# An antibody Fv against a Paenibacillus N-acetyltransferase

The target is an N-acetyltransferase from Paenibacillus, or possibly one domain of it. Its binding site combines strand residues, a short helix and neighboring loops, mixing hydrophobic and charged side chains. All structures and binding effects here are computed, not measured.

Target sequence: MNECQLTAQDTTNFDADDEWGKRKDCFTIERNTNEETMVSIPEELSKMQHRIRQAGLLDSNEVGRLFNEYRMFYNQNADIEAARQYIRERMEGHESVILVAEKPISNGFICTGLVQLYPSFSSVSMGPVWVLNDLYVHPDYRQQGIARKLLQAAKQLASERGVLRISLSTELSNKQAQALYESEGYAQDTKFMYYELNV

Starting antibody: VH: EVQLQQSGPELVKPGASVKISCKTSGYNFTDYNMYWVKQSLGKSLEWIGGNNPEYDETTYKQFFKGKATLTVDKSSSTAYMELRSLTSEDSAVYYCARDGKGRPYAMDFWGQGTSVTVSS VL: DIVMTQSQKFMSTSVGDRVSVTCKSSQNILTSVAWYQQKPGQSPKALIYSAEIRDSGVPDHFTGSGSGTDFTLTISNVQSADLAEYFCQQDFVDPSTFGGGTKLEIK

The two are predicted to dock like this:
Amino acid sequence: MNECQLTAQDTTNFDADDEWGKRKDCFTIERNTNEETMVSIPEELSKMQHRIRQAGLLDSNEVGRLFNEYRMFYNQNADIEAARQYIRERMEGHESVILVAEKPISNGFICTGLVQLYPSFSSVSMGPVWVLNDLYVHPDYRQQGIARKLLQAAKQLASERGVLRISLSTELSNKQAQALYESEGYAQDTKFMYYELNV
Amino acid sequence: EVQLQQSGPELVKPGASVKISCKTSGYNFTDYNMYWVKQSLGKSLEWIGGNNPEYDETTYKQFFKGKATLTVDKSSSTAYMELRSLTSEDSAVYYCARDGKGRPYAMDFWGQGTSVTVSS
Amino acid sequence: DIVMTQSQKFMSTSVGDRVSVTCKSSQNILTSVAWYQQKPGQSPKALIYSAEIRDSGVPDHFTGSGSGTDFTLTISNVQSADLAEYFCQQDFVDPSTFGGGTKLEIK
């Protein structure tokens, strides 16, 4: 089951059972409780915007941790080793493209979001397409335009690699995700029905 | 003070192997990735690959798979690169350089370089 | 692999001049560019990361600019200590790749 999920831009949609602020171990965040270091934060750090880059194999464990968090939004049990293995296998097999968003802080970096795209093909167009399957922004960093930056980076990268289009799906009830995709130029497909068969 | 101290110059025969060390100090070794870079005379810098010591992960540029073996020893905060089956094309200066898994997004500290000369 | 091109192999200048070192990537890499300085007999030293952010301790007469495919390192008041070779590097995707370098000389 391919599920595309956007959780980044709507902090009001999380109920209290999704207390993401307590899951700082999902990121490389060091809690900054040393008041001396707070007054010495370099000006350059305070002005840095999120970076978008493609994740590589040396990121597989950190991406896997964030992917585990993402899966728990879909009511899956936490299984960090399975998540890490899944991500590593996709990277080693060249079966996904993963972009990450990162923000510097005084004691390190915070991985704040990811987008995972699965390469596929269009037979009619005889060319490559990407399926945007996972889009996730950590709850503590929502409403900062991170999901939009990830979408824009994915579009730019797809264009550079000759990818003909990006397709995705989202829940009918997720109006905020629909508005985001439409604002970034995605058009609702009204021509095809999609069927699944459990095997 | 962050320091990366590489082992000394190597003069070797074709077909031999060499193992270059990169001993680090002044920071927590597992907080940063360690990369290796080749610089041939009159040529640019070429990324070889690296280690993530926190998770004991390794990556290689495809050309260097089979040529280089990259390892770390967390207990001594030391990275190693072994180059095997050396030819004259392997003659270069080799650098270790750390790069943040966090800040900054550049190789901010480099070793002094290790000259490898493969004599005919 | 992403190719980083520095079309200027050599640049001659005088102390006090303003010079611009250019770098072009074969693909859009957003702002994922770093710049390095290498003086003769020394290892490279980071100057700029993320296209425009100076590394700690780098003098402010070094400035970086650009996004997408075209990137520039500007040295606004060349000093004798700036005589070096300059390299760009993309860190957008593995394997990371470097430009061919630009040697800055004084006549």

H: and L: mark the antibody's heavy and light chains, each numbered sequentially; unprefixed residues belong to the target. Each step modifies the current lead and is compared with it.

## Around the Leu58 helix

Problem 1. H:Asn52 rests against Leu58 and hydrogen-bonds to its backbone, while L:Asp94 grazes Gly56 and Leu57. What does H:Asn52Asp/L:Asp94Leu do?

Solution. The variant is predicted to bind much more weakly, with no reliable pose. Aspartate lacks asparagine's hydrogen-bond donor, a possible cause, but either substitution could be responsible.

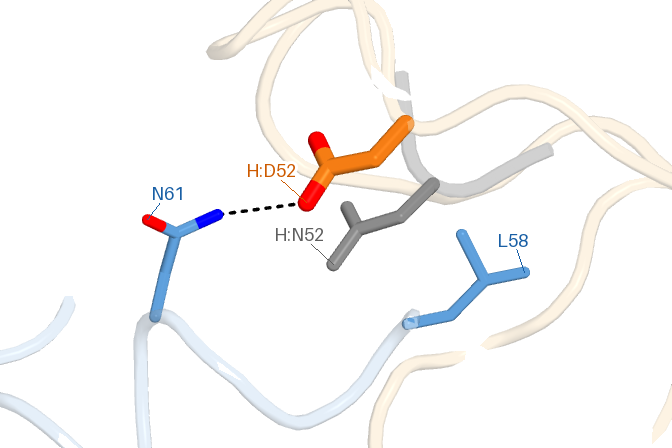
H:Asn52Asp near Leu58 and Asn61, with the old side chain gray, the new one orange and target residues blue. Dashes in these pictures mark polar contacts in a single prediction; the description keeps to bonds found in a majority of the models.

Problem 2. L:Gln27 brushes Glu160 and Arg161. How does H:Asn52Ile/L:Gln27Arg fare, again replacing the partner of Leu58?

Solution. It is a far poorer predicted binder, and its placement is uncertain. Isoleucine's side chain cannot hydrogen-bond, though the arginine may share the blame.

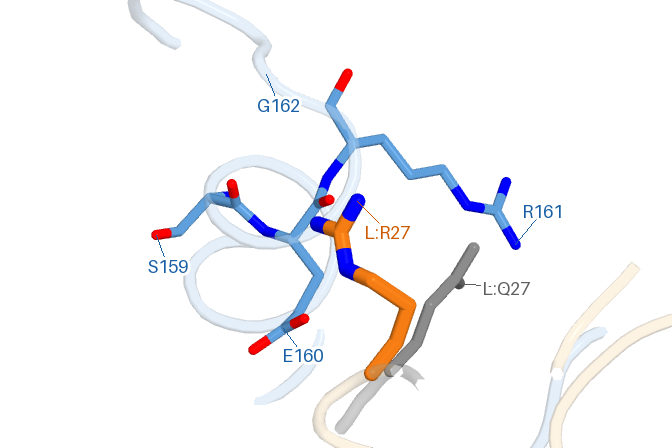
L:Gln27Arg near Glu160 and Arg161, with the variant overlaid on the earlier pose.

Problem 3. H:Tyr35 also lies against Leu58. What follows from H:Tyr35Glu?

Solution. Predicted binding is weaker, and no dependable pose emerges. A charge probably suits this hydrophobic neighbor less well than a ring does.

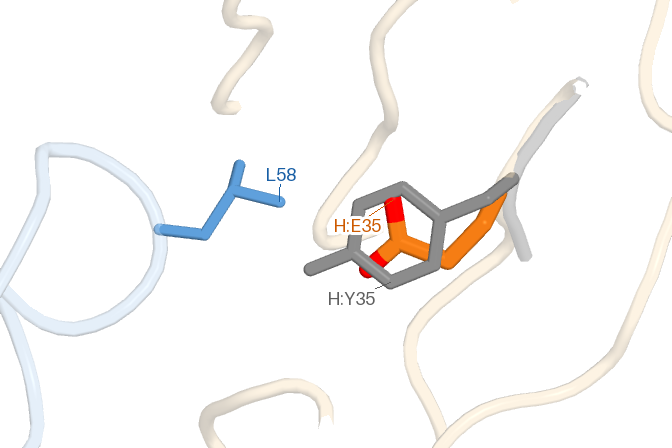
H:Tyr35Glu beside Leu58.

Problem 4. H:Tyr55 contacts Asn61 and Arg84 and hydrogen-bonds to Arg65. What is the effect of H:Tyr55Ser?

Solution. The variant is predicted to bind more tightly and becomes the current lead. Serine only skims Asn61. H:Glu57 trades its hydrogen bond to Asn61 for contact with Leu57, L:Asn28 gains a hydrogen bond to Gln156, and L:Tyr49 leaves Met48. Removing the ring may let the antibody settle differently.

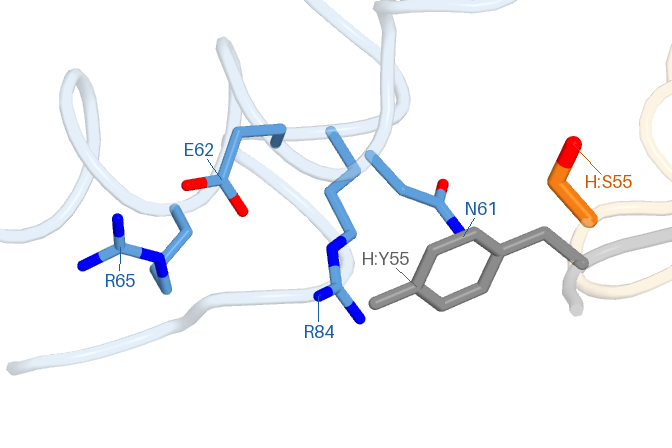
H:Tyr55Ser near Asn61, Arg65 and Arg84.

## The Arg51 strand and the Phe109 region

Problem 5. H:Gly102 lies loosely by Arg53, Glu102 and Phe109, and L:Ser32 by Arg51, Ile52 and Arg53. What comes of H:Gly102Tyr/L:Ser32Asn?

Solution. This better predicted binder takes over as the current lead. The tyrosine just reaches Gly108 and Phe109, while the asparagine hydrogen-bonds to the Ile52 backbone. That bond could help, but the two effects are not separated.

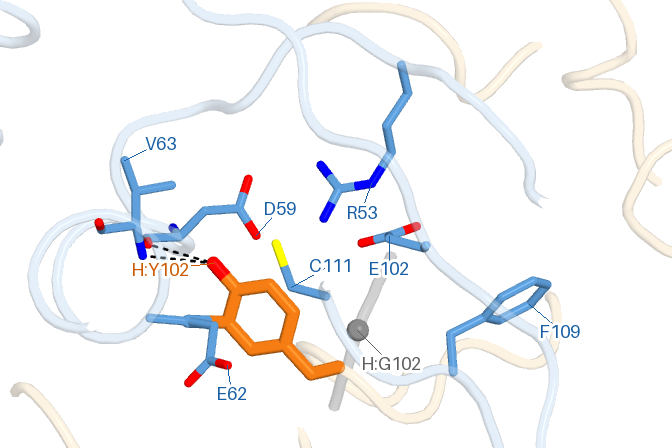
H:Gly102Tyr near Arg53, Glu102 and Phe109.

Problem 6. L:Asn32 now bonds to the Ile52 backbone, between two target arginines. How does L:Asn32Asp compare?

Solution. It is predicted to bind far more weakly. The hydrogen bond disappears, along with the L:Asp91 salt bridge to Arg51 and the L:Phe92 contact with Leu157. The position seems to need a hydrogen-bond donor more than a complementary charge.

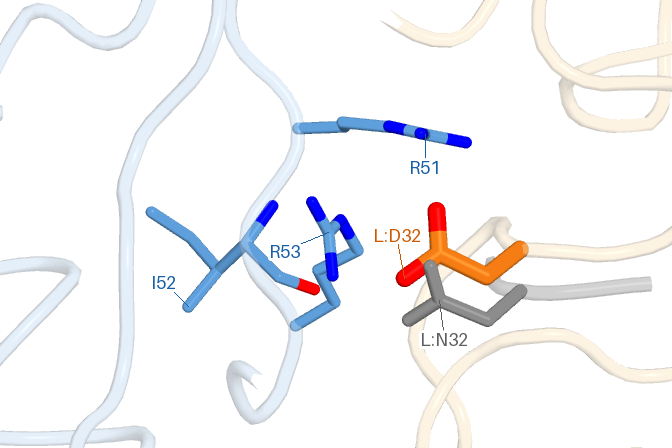
L:Asn32Asp beside Arg51, Ile52 and Arg53.

Problem 7. H:Tyr105 leans on Asn107. What happens with H:Tyr105Thr?

Solution. Predicted binding is about the same, so the current lead stays. Threonine meets Phe109 instead, perhaps exchanging one modest contact for another.

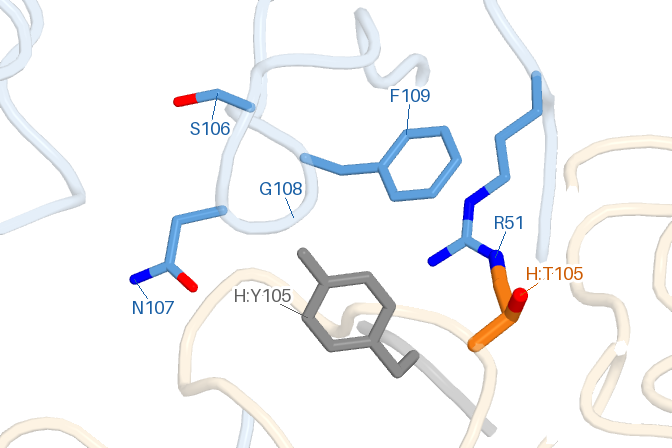
H:Tyr105Thr near Asn107 and Phe109.

Problem 8. Starting again from the tyrosine against Asn107, what does H:Tyr105Leu do?

Solution. It is a comparable predicted binder and is not kept. Leucine lies against Gly108 and Phe109. In this pose, the position apparently does not require a ring.

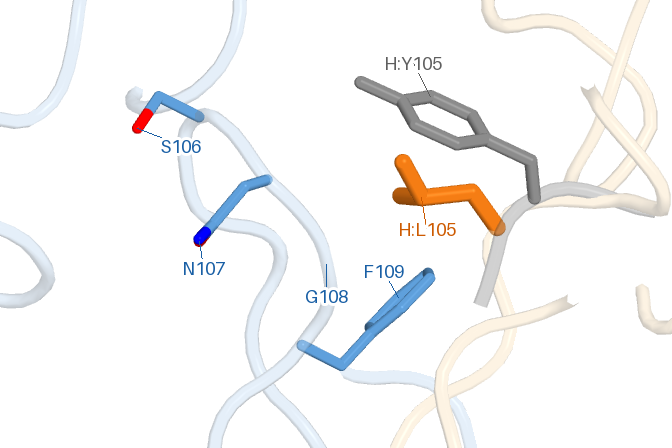
H:Tyr105Leu near Asn107, Gly108 and Phe109.

## Across both variable domains

Problem 9. H:Tyr35 contacts Leu58, and L:Ser50 grazes Arg51 and Phe109. How does H:Tyr35Phe/L:Ser50Asn fare?

Solution. The pair is predicted to bind more tightly and is carried forward. Phenylalanine keeps the Leu58 contact, suggesting the hydroxyl is dispensable, and asparagine reaches Met48. The antibody shifts, bringing H:Tyr102 against Gly108 and H:Arg103 against Arg51, while H:Glu57 loses its bond to Ser60 and nears the like-charged Glu92. Neither substitution can be credited alone.

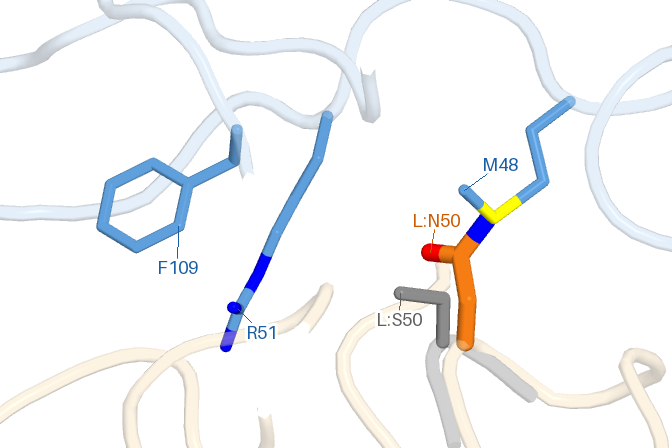
L:Ser50Asn near Met48, Arg51 and Phe109.

Problem 10. H:Asn33 touches Leu58, and H:Tyr105 now lies against Arg53 and Asp59, hydrogen-bonding to the latter. What does H:Asn33Tyr/H:Tyr105Ser bring?

Solution. The result is a poorer predicted binder. H:Tyr33 adds hydrogen bonds to Asp59 and the Leu58 backbone, but H:Ser105 finds no lasting partner, and the pose moves. H:Tyr105 may matter more in its new setting, or H:Tyr33 may be too bulky.

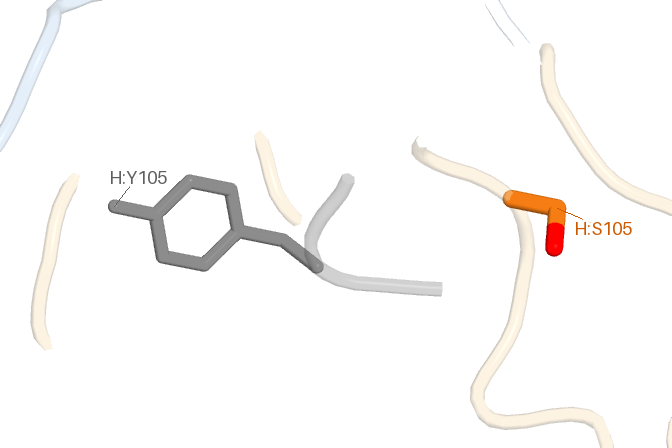
H:Tyr105Ser, with the old binder overlaid on the new pose and no target residue close enough to draw.

Problem 11. H:Ser55 sits against Asn61, and H:Tyr105 against Arg53 and Asp59. What about H:Ser55Gly/H:Tyr105Trp?

Solution. This variant is predicted to bind more weakly. Glycine scarcely reaches Asn61, tryptophan meets Arg51 and Pro104 in a shifted pose, and H:Glu57 leaves Arg88. Losing the Asp59 hydrogen bond may contribute, as may glycine's flexibility.

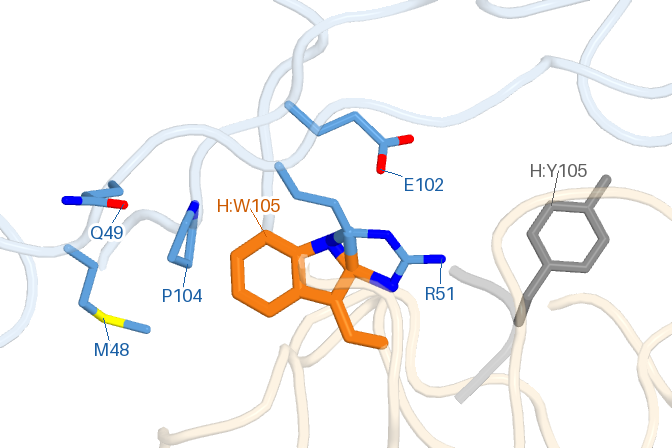
H:Tyr105Trp near Arg51 and Pro104, with the old binder overlaid on the new pose.

Problem 12. H:Tyr102 contacts Leu45, Pro104 and Gly108 and hydrogen-bonds to the Ser106 backbone, while L:Val93 rests on Gln54. How does H:Tyr102Gly/L:Val93His compare?

Solution. Predicted binding weakens. Glycine makes no stable contact, histidine only brushes Gln54 and Arg161, and the antibody moves, separating H:Pro104 from Glu102. Both positions lose packing, so either could explain the decline.

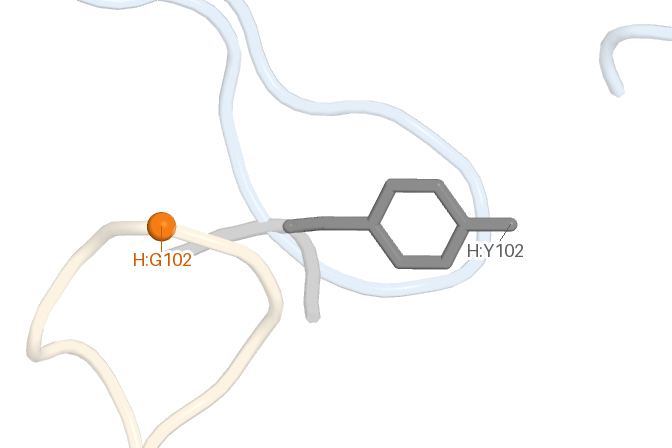
H:Tyr102Gly, with the old binder overlaid on the new pose and no target residue within drawing range.

Problem 13. With H:Ser55 against Asn61 and H:Tyr102 bonded to Ser106, what does H:Ser55Thr/H:Tyr102Leu do?

Solution. It makes a poorer predicted binder. Threonine keeps the Asn61 contact, but leucine meets Glu62 and Phe109 as the pose shifts, and H:Tyr105 loses Arg53 and its Asp59 bond. Leucine may lack the reach and hydroxyl needed, though threonine's role is unresolved.

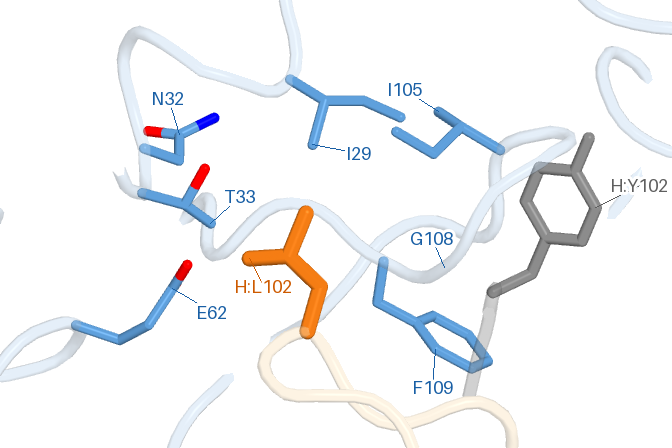
H:Tyr102Leu near Glu62, Gly108 and Phe109, with the old binder overlaid on the new pose.

## The Ile52 and Leu58 backbones

Problem 14. L:Asn32 hydrogen-bonds to Arg51 and the Ile52 backbone, and L:Asn50 touches Met48. What follows from L:Asn32Ser/L:Asn50Ser?

Solution. The variant is predicted to bind much more weakly. L:Ser32 keeps the Ile52 bond but loses the one to Arg51, and L:Ser50 no longer reaches Met48. H:Arg103 and H:Pro104 also lose contacts. The longer amides probably fit better, individually or together.

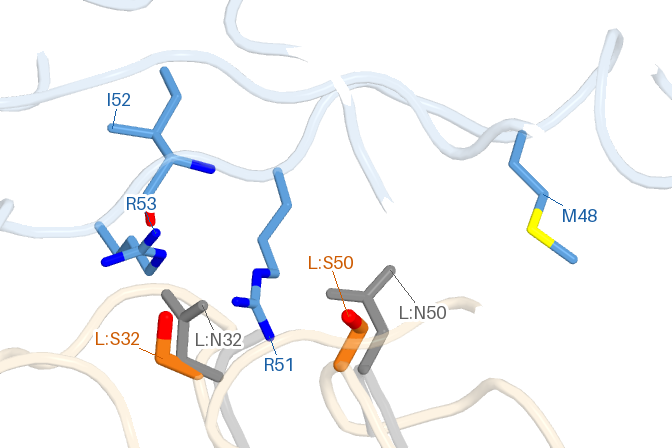
L:Asn32Ser/L:Asn50Ser near Met48, Arg51 and Ile52.

Problem 15. H:Asn52 still lies against Leu58 and bonds to its backbone. What does H:Asn52Asp do alone?

Solution. It yields a far poorer predicted binder. Aspartate merely grazes Leu58 and Asn61, the backbone bond is gone, and the shifted CDR-H3 loses contacts with Arg51, Arg53 and Gly108. This isolated change suggests that the neutral amide anchors the pose.

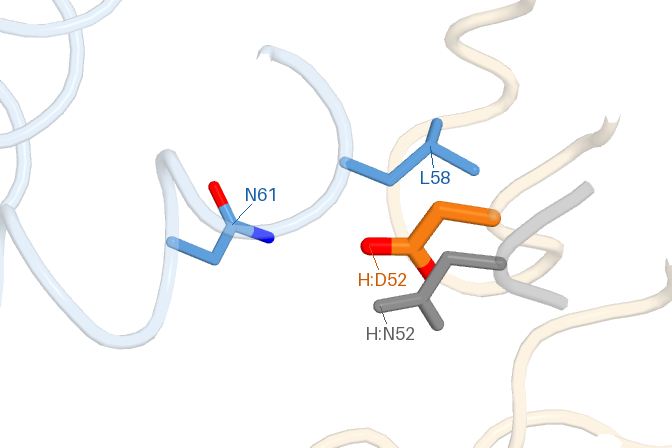
H:Asn52Asp near Leu58 and Asn61.

## The whole interface

The best design comes from step 9 and carries H:Tyr35Phe/H:Tyr55Ser/H:Gly102Tyr/L:Ser32Asn/L:Ser50Asn. It is predicted to bind much more tightly than the starting antibody, with a confidently modelled interface.

Final antibody: VH: EVQLQQSGPELVKPGASVKISCKTSGYNFTDYNMFWVKQSLGKSLEWIGGNNPESDETTYKQFFKGKATLTVDKSSSTAYMELRSLTSEDSAVYYCARDGKYRPYAMDFWGQGTSVTVSS VL: DIVMTQSQKFMSTSVGDRVSVTCKSSQNILTNVAWYQQKPGQSPKALIYNAEIRDSGVPDHFTGSGSGTDFTLTISNVQSADLAEYFCQQDFVDPSTFGGGTKLEIK

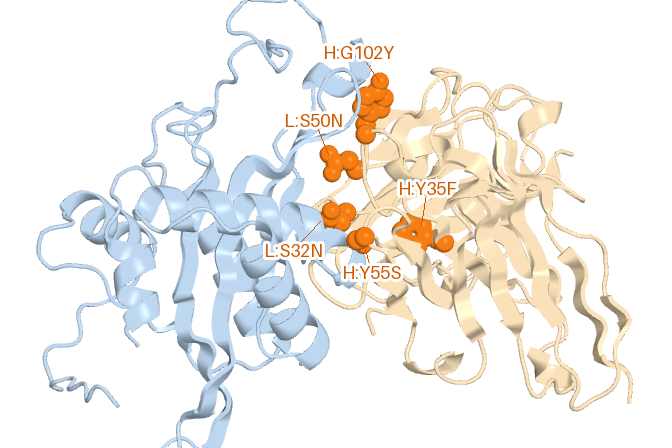
The final complex, with the target pale blue, the binder pale orange and side chains that differ from the start as orange spheres.

The predictions favor neutral amides facing the target's backbone: H:Asn52 at Leu58 and L:Asn32 at Ile52. They also favor an uncharged ring at H:35 against Leu58, and serine over tyrosine at H:55 beside Asn61.

Support for H:Tyr102 by the Ser106 loop and L:Asn50 by Met48 comes only from paired substitutions. H:105 tolerates threonine or leucine in an earlier pose, but tyrosine appears preferable once it reaches Asp59. The L:Asp91 salt bridge to Arg51 and the L:Phe92 contacts with Arg53, Gln54 and Leu157 also support the modelled interface, though neither position is varied.

The clearest thing to avoid is an acidic side chain at H:35, H:52 or L:32, even where nearby target arginines seem to invite one.